# Design review: an antibody Fv against a bacterial SAP domain-containing protein

Target sequence: MLESRPEFKDIKSFEEFNKYYWYREELSKVCKSLGLEYRGTKKELNYIIEEYFKGNKIKKIFKE

Starting Fv, with heavy chain (HC) and light chain (LC) each numbered sequentially: VH: QVQLVQSGAEVKKPGSSVKVSCKASGGIFDIQGIGWVRQAPGQGLEWMGVIYLDIGFADYPQRFQGRVTITADESTATAYMELRSLRSDDTAVYYCARIREDENGNYTLDYWGQGTLVTVSS VL: DIQMTQSPSSLSASVGDRVTITCRASDMISNSLNWYQHKPGEAPKLLIYSASRLHTGVPSRFSGSGSGTDFTLTINNLQPEDFATYYCQQYYGRFFSFGGGTKVEIK

Predicted complex (target, then binder):
């Protein structure tokens, strides 16, 4: 029986978050709602969320 | 225009819990989150945590982890803060405030509720 | 967590004075700092955001400066309605935090 993914609001750590698959659009919504940079690749958005759980807010990724 | 109206004063015994409500008149439109701040007598302002309304995510500093629960009910445009295992040093005025992000990513607490006095005494 | 150290804890001043309040962050917070005014029996009121930007309706005698770790609130030509407690607040970190407050009292 497949175990359903919890809603983001019920997740308490990045370790727990990282157990599940998230679509990029879902990552972007989470980042935007937390006041973080929300435009970027899936890999960049995962890094931003990991940093948030560490206590760091990344509001801009410098891009040239 | 947003107004935040809080529930009335409460007197509690040590070991009990309290749940303070914060109703947003005019709805929750244009509100990124609802934060909670308290002030004990003779002390400064203390951040308790936030609920980000779009995703329903509540976030608390470590000193309140396990004791506080912040929730919101969109249908009534009301946020709630519950503090459990009350101690005498939890006596304080409790405020809710709107968290608003501007176009440049600045966060402010620009509208505040009137405050709710919670007194914890035996 | 980011701690905010505010000084002085209180000061006495007369109407017309220039007063200066300082706030220091334990870590680099860029310009992610707000100032609030708090009077007894009232809710706190936003004065300055982003270190130096006046909130709508706030008199121009209030000004904020600083970046990084050191910030200043200045009140020029102190008015009777300015006797209050002032708080800095950072929003750079995951969790917000306030300075300890500065009570501005009439001399």
């Amino acid at each position: 029986m497949l175990e359903s993914r919890p809603e983001f609001k019920d997740i308490k750590s990045f370790e727990e978050f990282n157990k599940y698959y998230w679509y990029r659009e879902e990552l972007s919504k989470v980042c935007k709602s937390l006041g973080l940079e929300y435009r970027g690749t899936k890999k960049e958005l995962n890094y931003i969320i990991e940093e948030y759980f560490k206590g760091n807010k990344i509001k801009k990724i410098f891009k040239e | 225009q947003v107004q935040l109206v809080q529930s009335g004063a409460e007197v509690k015994k040590p070991g009990s819990s309290v749940k303070v409500s914060c109703k947003a008149s005019g709805g929750i439109f244009d509100i990124q989150g609802i934060g909670w701040v308290r002030q004990a007598p003779g002390q400064g302002l203390e951040w308790m945590g936030v609920i980000y309304l779009d995703i329903g995510f509540a976030d608390y500093p470590q000193r309140f982890q396990g004791r506080v629960t912040i929730t919101a009910d969109e249908s009534t445009a009301t946020a709630y803060m519950e503090l459990r295992s009350l101690r005498s040093d939890d006596t304080a005025v409790y405020y809710c405030a709107r968290i608003r992000e501007d176009e440049n990513g600045n966060y402010t607490l620009d509208y505040w509720g009137q405050g709710t006095l919670v007194t914890v005494s035996s | 967590d980011i701690q905010m150290t505010q000084s002085p804890s209180s000061l006495s001043a007369s109407v017309g004075d220039r007063v200066t309040i300082t706030c220091r962050a334990s870590d680099m917070i860029s310009n992610s700092l707000n100032w609030y005014q708090h009077k007894p029996g009232e809710a706190p009121k936003l004065l300055i955001y982003s270190a130096s930007r006046l909130h709508t309706g706030v008199p121009s005698r209030f000004s904020g400066s600083g970046s990084g770790t050191d910030f200043t609130l200045t009140i020029n030509n102190l008015q009777p309605e300015d006797f209050a407690t002032y708080y800095c607040q950072q929003y750079y970190g995951r969790f917000f935090s306030f300075g300890g407050g500065t009570k501005v009292e009439i001399k």

However plausible they look, the structures and binding effects here are all computed, not measured.

Round 1. The HC F57N replacement severely compromises predicted affinity. In CDR-H2, F57 rests against target F8, K9 and L34, and with asparagine no reliable complex emerges. A small polar amide probably cannot cover this largely hydrophobic patch. The starting design remains the current lead.

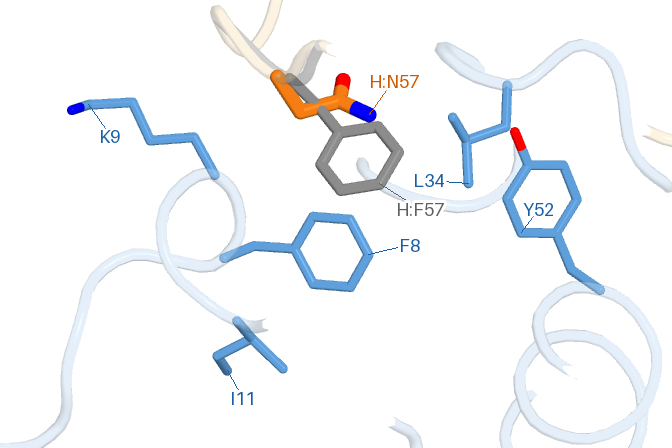
HC F57N overlaid on the earlier pose near target F8, K9 and L34, with the old side chain gray, the new one orange and target residues blue. Each close-up shows one of several predicted models, with close polar atoms joined by dashes; the text counts only contacts that most of the models share.

Round 2. With HC Q32F, predicted affinity rises. This CDR-H1 position gives up a hydrogen bond to the target K32 backbone and lays a ring across target S33, L34 and G35. Nearby, HC F57 gains contact with target Y52, while HC I55 loses target L34. Covering this stretch seems worth more than the polar bond, and the variant becomes the current lead.

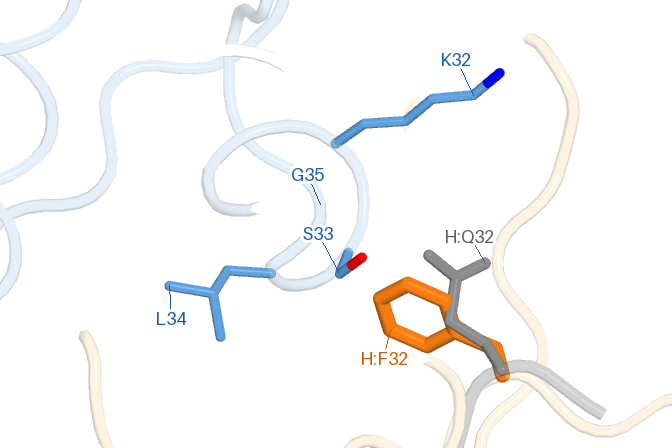
HC Q32F beside target K32, S33, L34 and G35.

Round 3. The LC R94G variant is predicted to show far weaker binding than the current lead. In CDR-L3, R94 lies along target Y52, F53 and G55, hydrogen bonding to the F53 backbone and pairing its own backbone with G55. Glycine yields no dependable pose, likely because it removes the side chain and loosens the loop. R94 stays.

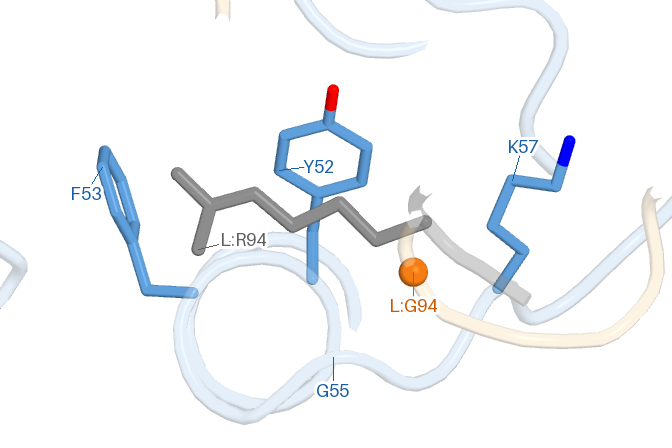
LC R94G overlaid on the earlier pose near target Y52, F53 and G55.

Round 4. HC D54Q, D59T and Y107F enter together, and predicted affinity falls steeply. In the current lead, these positions hydrogen bond to target S33, Y52 and the G35 backbone, respectively. The replacements lengthen the first side chain, shorten the reach of the second and strip the hydroxyl from the third. The variant cannot be placed reliably and is dropped, with no single cause identifiable.

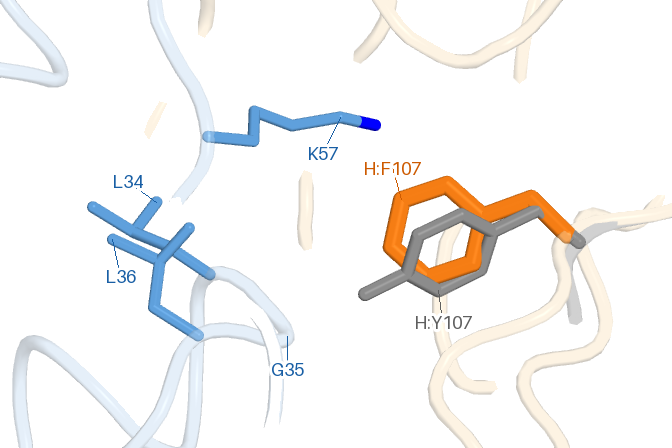
HC Y107F overlaid on the earlier pose near target L34, G35 and L36.

Round 5. Combining HC F57W, HC D59T and LC Y92F sharply reduces predicted affinity, leaving the binding mode uncertain. Tryptophan may crowd the patch that HC F57 fits, and threonine may miss the bond HC D59 makes to target Y52. LC Y92 only grazes target K57. The effects cannot be separated, and nothing is kept.

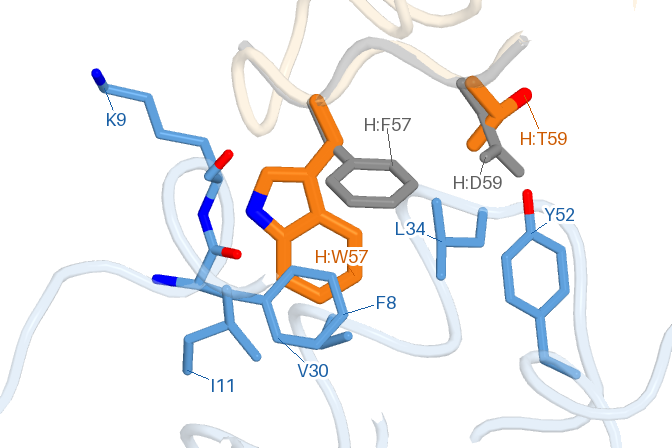
HC F57W and D59T overlaid on the earlier pose near target F8, K9, L34 and Y52.

Round 6. With HC F32Y, Y52N and G56S, predicted affinity drops a long way. HC F32 and HC Y52 both press on target L34, while HC G56 just brushes target K9. No trustworthy pose results. Losing aromatic cover over the leucine is a plausible cause, though untested alone, and all three are discarded.

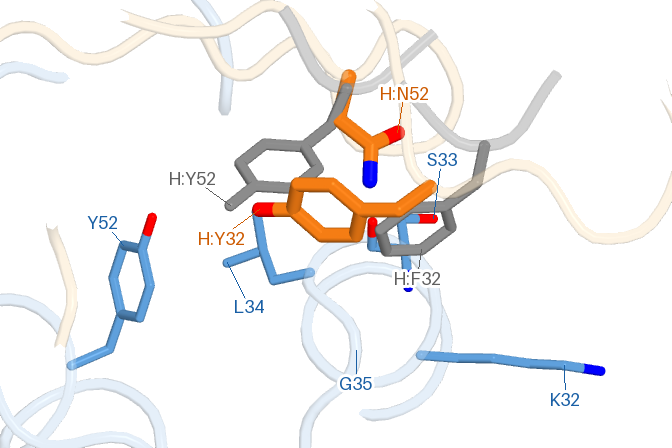
HC F32Y and Y52N overlaid on the earlier pose near target S33, L34 and G35.

Round 7. The LC R94N variant is expected to bind much more weakly than the current lead, and it has no well-defined pose. Asparagine can donate hydrogen bonds but is probably too short to lie along target Y52 and F53 as arginine does. The current lead stands.

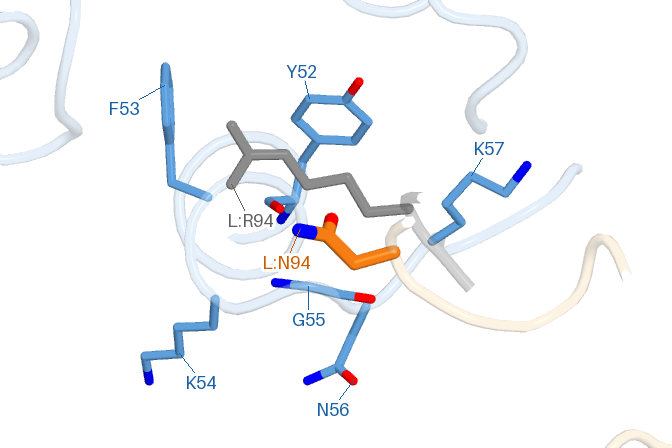
LC R94N overlaid on the earlier pose near target Y52, F53 and G55.

Round 8. The binder is modified through HC D59E, and its computed affinity falls heavily. In CDR-H2, D59 hydrogen bonds to target Y52 and sits against it. Glutamate keeps the charge but gives no credible pose, which suggests that an extra methylene misplaces the carboxylate. D59 stays.

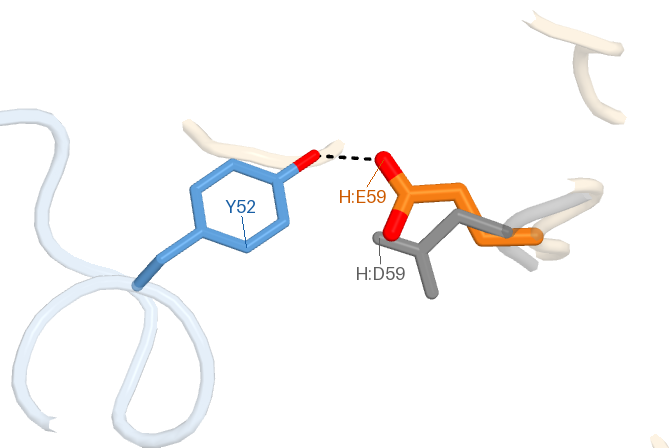
HC D59E beside target Y52.

Round 9. The HC D54N, G56F and E101D replacements together boost predicted affinity. HC N54 preserves the aspartate's hydrogen bond and packing with target S33. HC positions 56 and 101 still only skim target K9 and G35, respectively. These unchanged contacts do not explain the gain, and no one replacement can be credited. All three pass into the current lead.

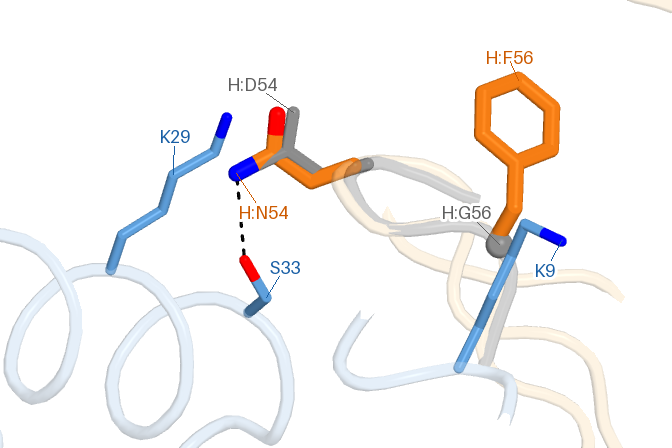
HC D54N and G56F near target K9, K29 and S33.

Round 10. With HC D101Y, predicted affinity climbs. In CDR-H3, aspartate hardly reaches target G35, whereas tyrosine packs against it and hydrogen bonds to its backbone. HC Y107 shifts its packing from target G35 to K57. The target's glycine leaves its backbone exposed, which likely suits a flat ring with a hydroxyl. This variant becomes the current lead.

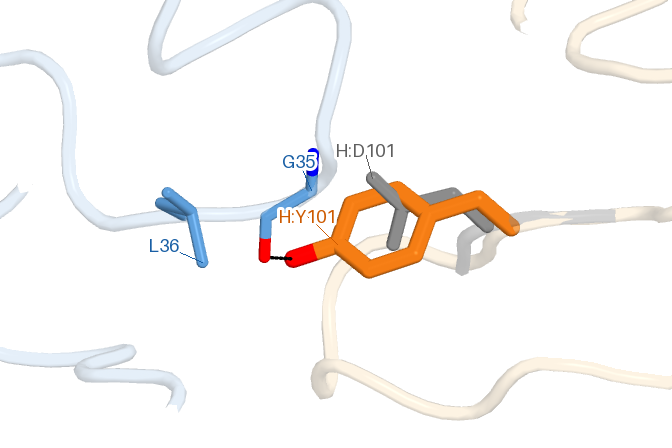
HC D101Y beside target G35 and L36.

Round 11. The variant carrying HC Y101L, HC Y107W and LC R94Q is predicted to bind more weakly than the current lead. HC L101 and W107 still pack around target G35, but the tyrosines' hydrogen bonds to the L34 and G35 backbone disappear. LC Q94 holds target Y52 and G55 yet loses F53. Packing alone seems an incomplete substitute, although the cost cannot be apportioned. The set is dropped.

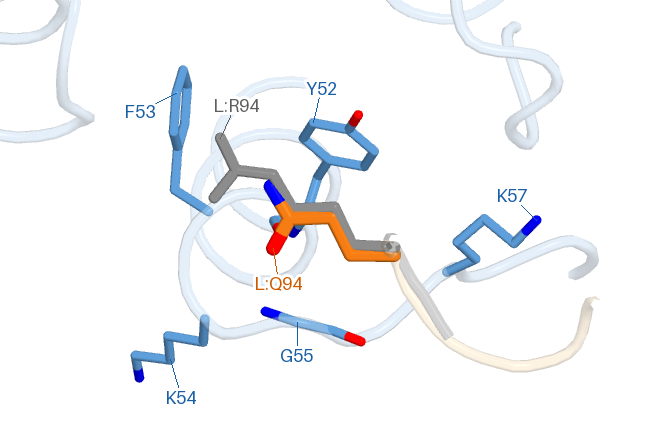
LC R94Q near target Y52, F53 and G55.

Round 12. HC Y101E is introduced, and predicted affinity falls sharply. Glutamate forms a salt bridge with target K60 but abandons the packing and hydrogen bond at target G35. HC Y107 also loses its bond to target L34 and its contact with K57, while HC N54 gains packing on target S33. The ion pair, probably solvent exposed, appears to be poor compensation. HC Y101 stays.

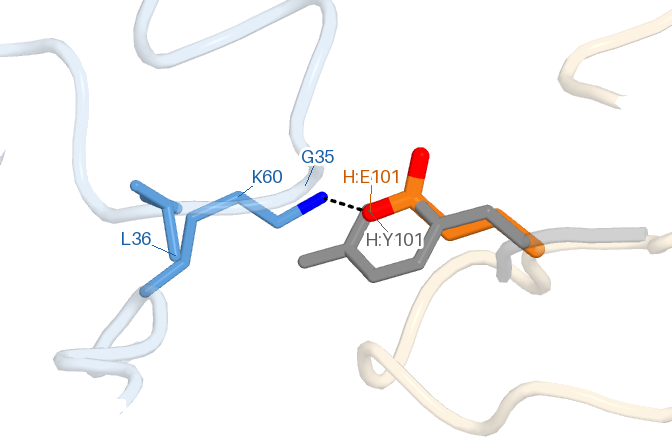
HC Y101E near target G35, L36 and K60.

Round 13. The HC D59N replacement greatly weakens predicted binding and leaves no reliable pose. Asparagine matches aspartate in size, but a neutral amide is likely a poorer acceptor for the target Y52 hydroxyl. Taken with round 8, this suggests that both charge and length matter. D59 is retained.

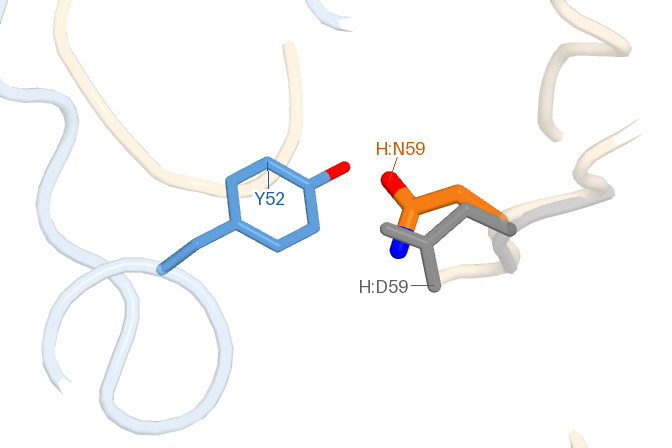
HC D59N overlaid on the earlier pose beside target Y52.

Round 14. With HC F57M, LC Y92F and LC R94N, predicted affinity plunges and the pose becomes uncertain. Methionine removes the ring over target F8, K9 and L34, and LC position 92 is peripheral. LC R94N was enough for a similar loss in round 7, so little can be inferred about the other two. None is kept.

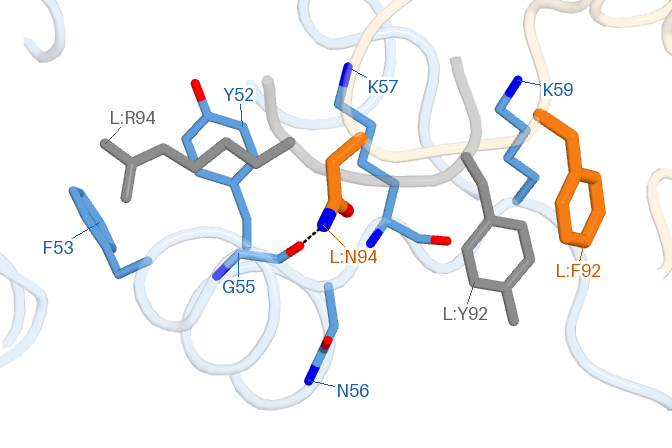
LC R94N and Y92F near target Y52, F53, G55 and K57.

Round 15. The LC R94P variant is predicted to bind far more weakly than the current lead, with no dependable placement. Proline lacks arginine's reach toward target F53 and has no backbone NH, so it may also disturb the pairing with target G55. R94 remains.

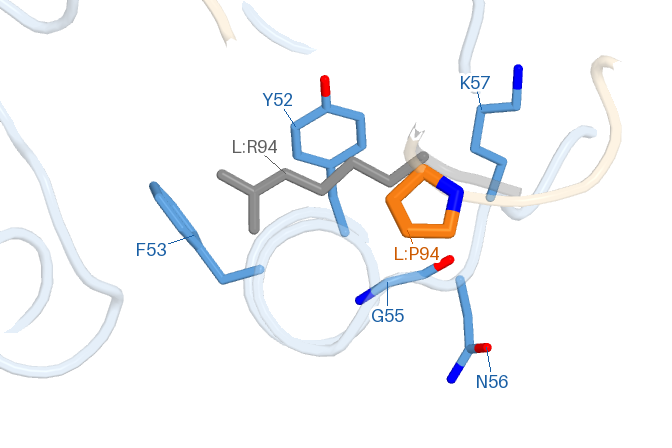
LC R94P overlaid on the earlier pose near target Y52, F53 and G55.

Round 16. HC Y107D is applied, and predicted affinity holds steady. In CDR-H3, tyrosine bonds to the target L34 and G35 backbone and leans on K57, whereas aspartate forms salt bridges with target K57 and K59. The two arrangements appear roughly equivalent, and the current lead keeps Y107.

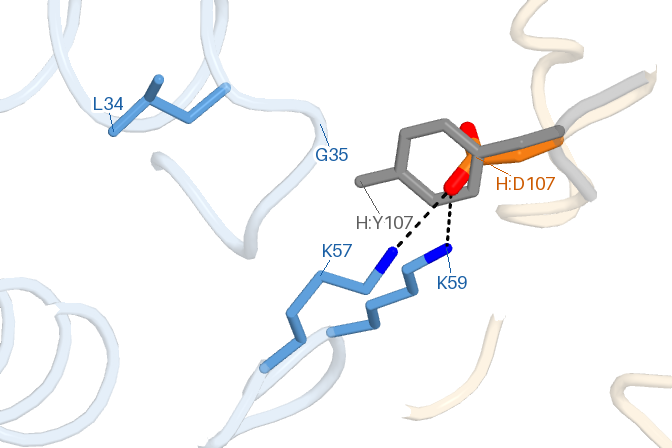
HC Y107D near target L34, G35, K57 and K59.

Round 17. The LC Y92W replacement leaves predicted affinity about the same. Either ring makes only glancing contact with target K57, so the added bulk probably finds nothing to grip. It is not carried forward.

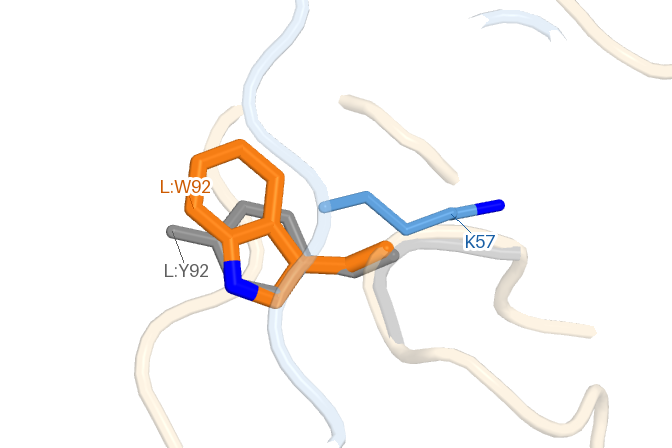
LC Y92W beside target K57.

The best design overall comes from round 10 and differs from the start by HC Q32F, D54N, G56F and E101Y. Its modelled interface is well defined, and its predicted binding is far stronger than that of the starting design.

Final sequence: VH: QVQLVQSGAEVKKPGSSVKVSCKASGGIFDIFGIGWVRQAPGQGLEWMGVIYLNIFFADYPQRFQGRVTITADESTATAYMELRSLRSDDTAVYYCARIRYDENGNYTLDYWGQGTLVTVSS VL: DIQMTQSPSSLSASVGDRVTITCRASDMISNSLNWYQHKPGEAPKLLIYSASRLHTGVPSRFSGSGSGTDFTLTINNLQPEDFATYYCQQYYGRFFSFGGGTKVEIK

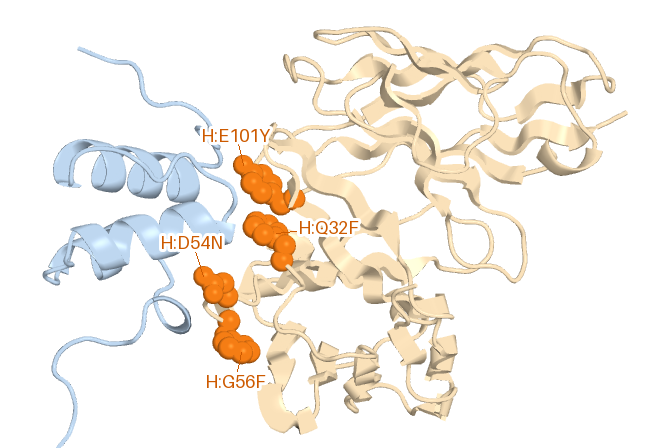
The final complex, with the target pale blue, the binder pale orange and side chains that differ from the start as orange spheres.

For this target, the predictions favor aromatic cover from F8 and K9 across to S33, L34 and G35. Phenylalanines at HC 32 and 57 provide it, supported by HC Y52 and I55, while tyrosine at HC 101 adds a bond to the target G35 backbone. Target S33 accepts either aspartate or asparagine at HC 54. Around target Y52, F53 and G55, the preference is narrower: aspartate at HC 59 and arginine at LC 94. The backbones of HC G105, LC Y91 and LC G93 hold target K59 and K57, though they are never varied.

There is room for tyrosine or aspartate at HC 107, and tyrosine or tryptophan at LC 92. The predictions argue against a small polar residue at HC 57, glutamate at HC 101, a longer or neutral substitute at HC 59, and a short side chain or proline at LC 94.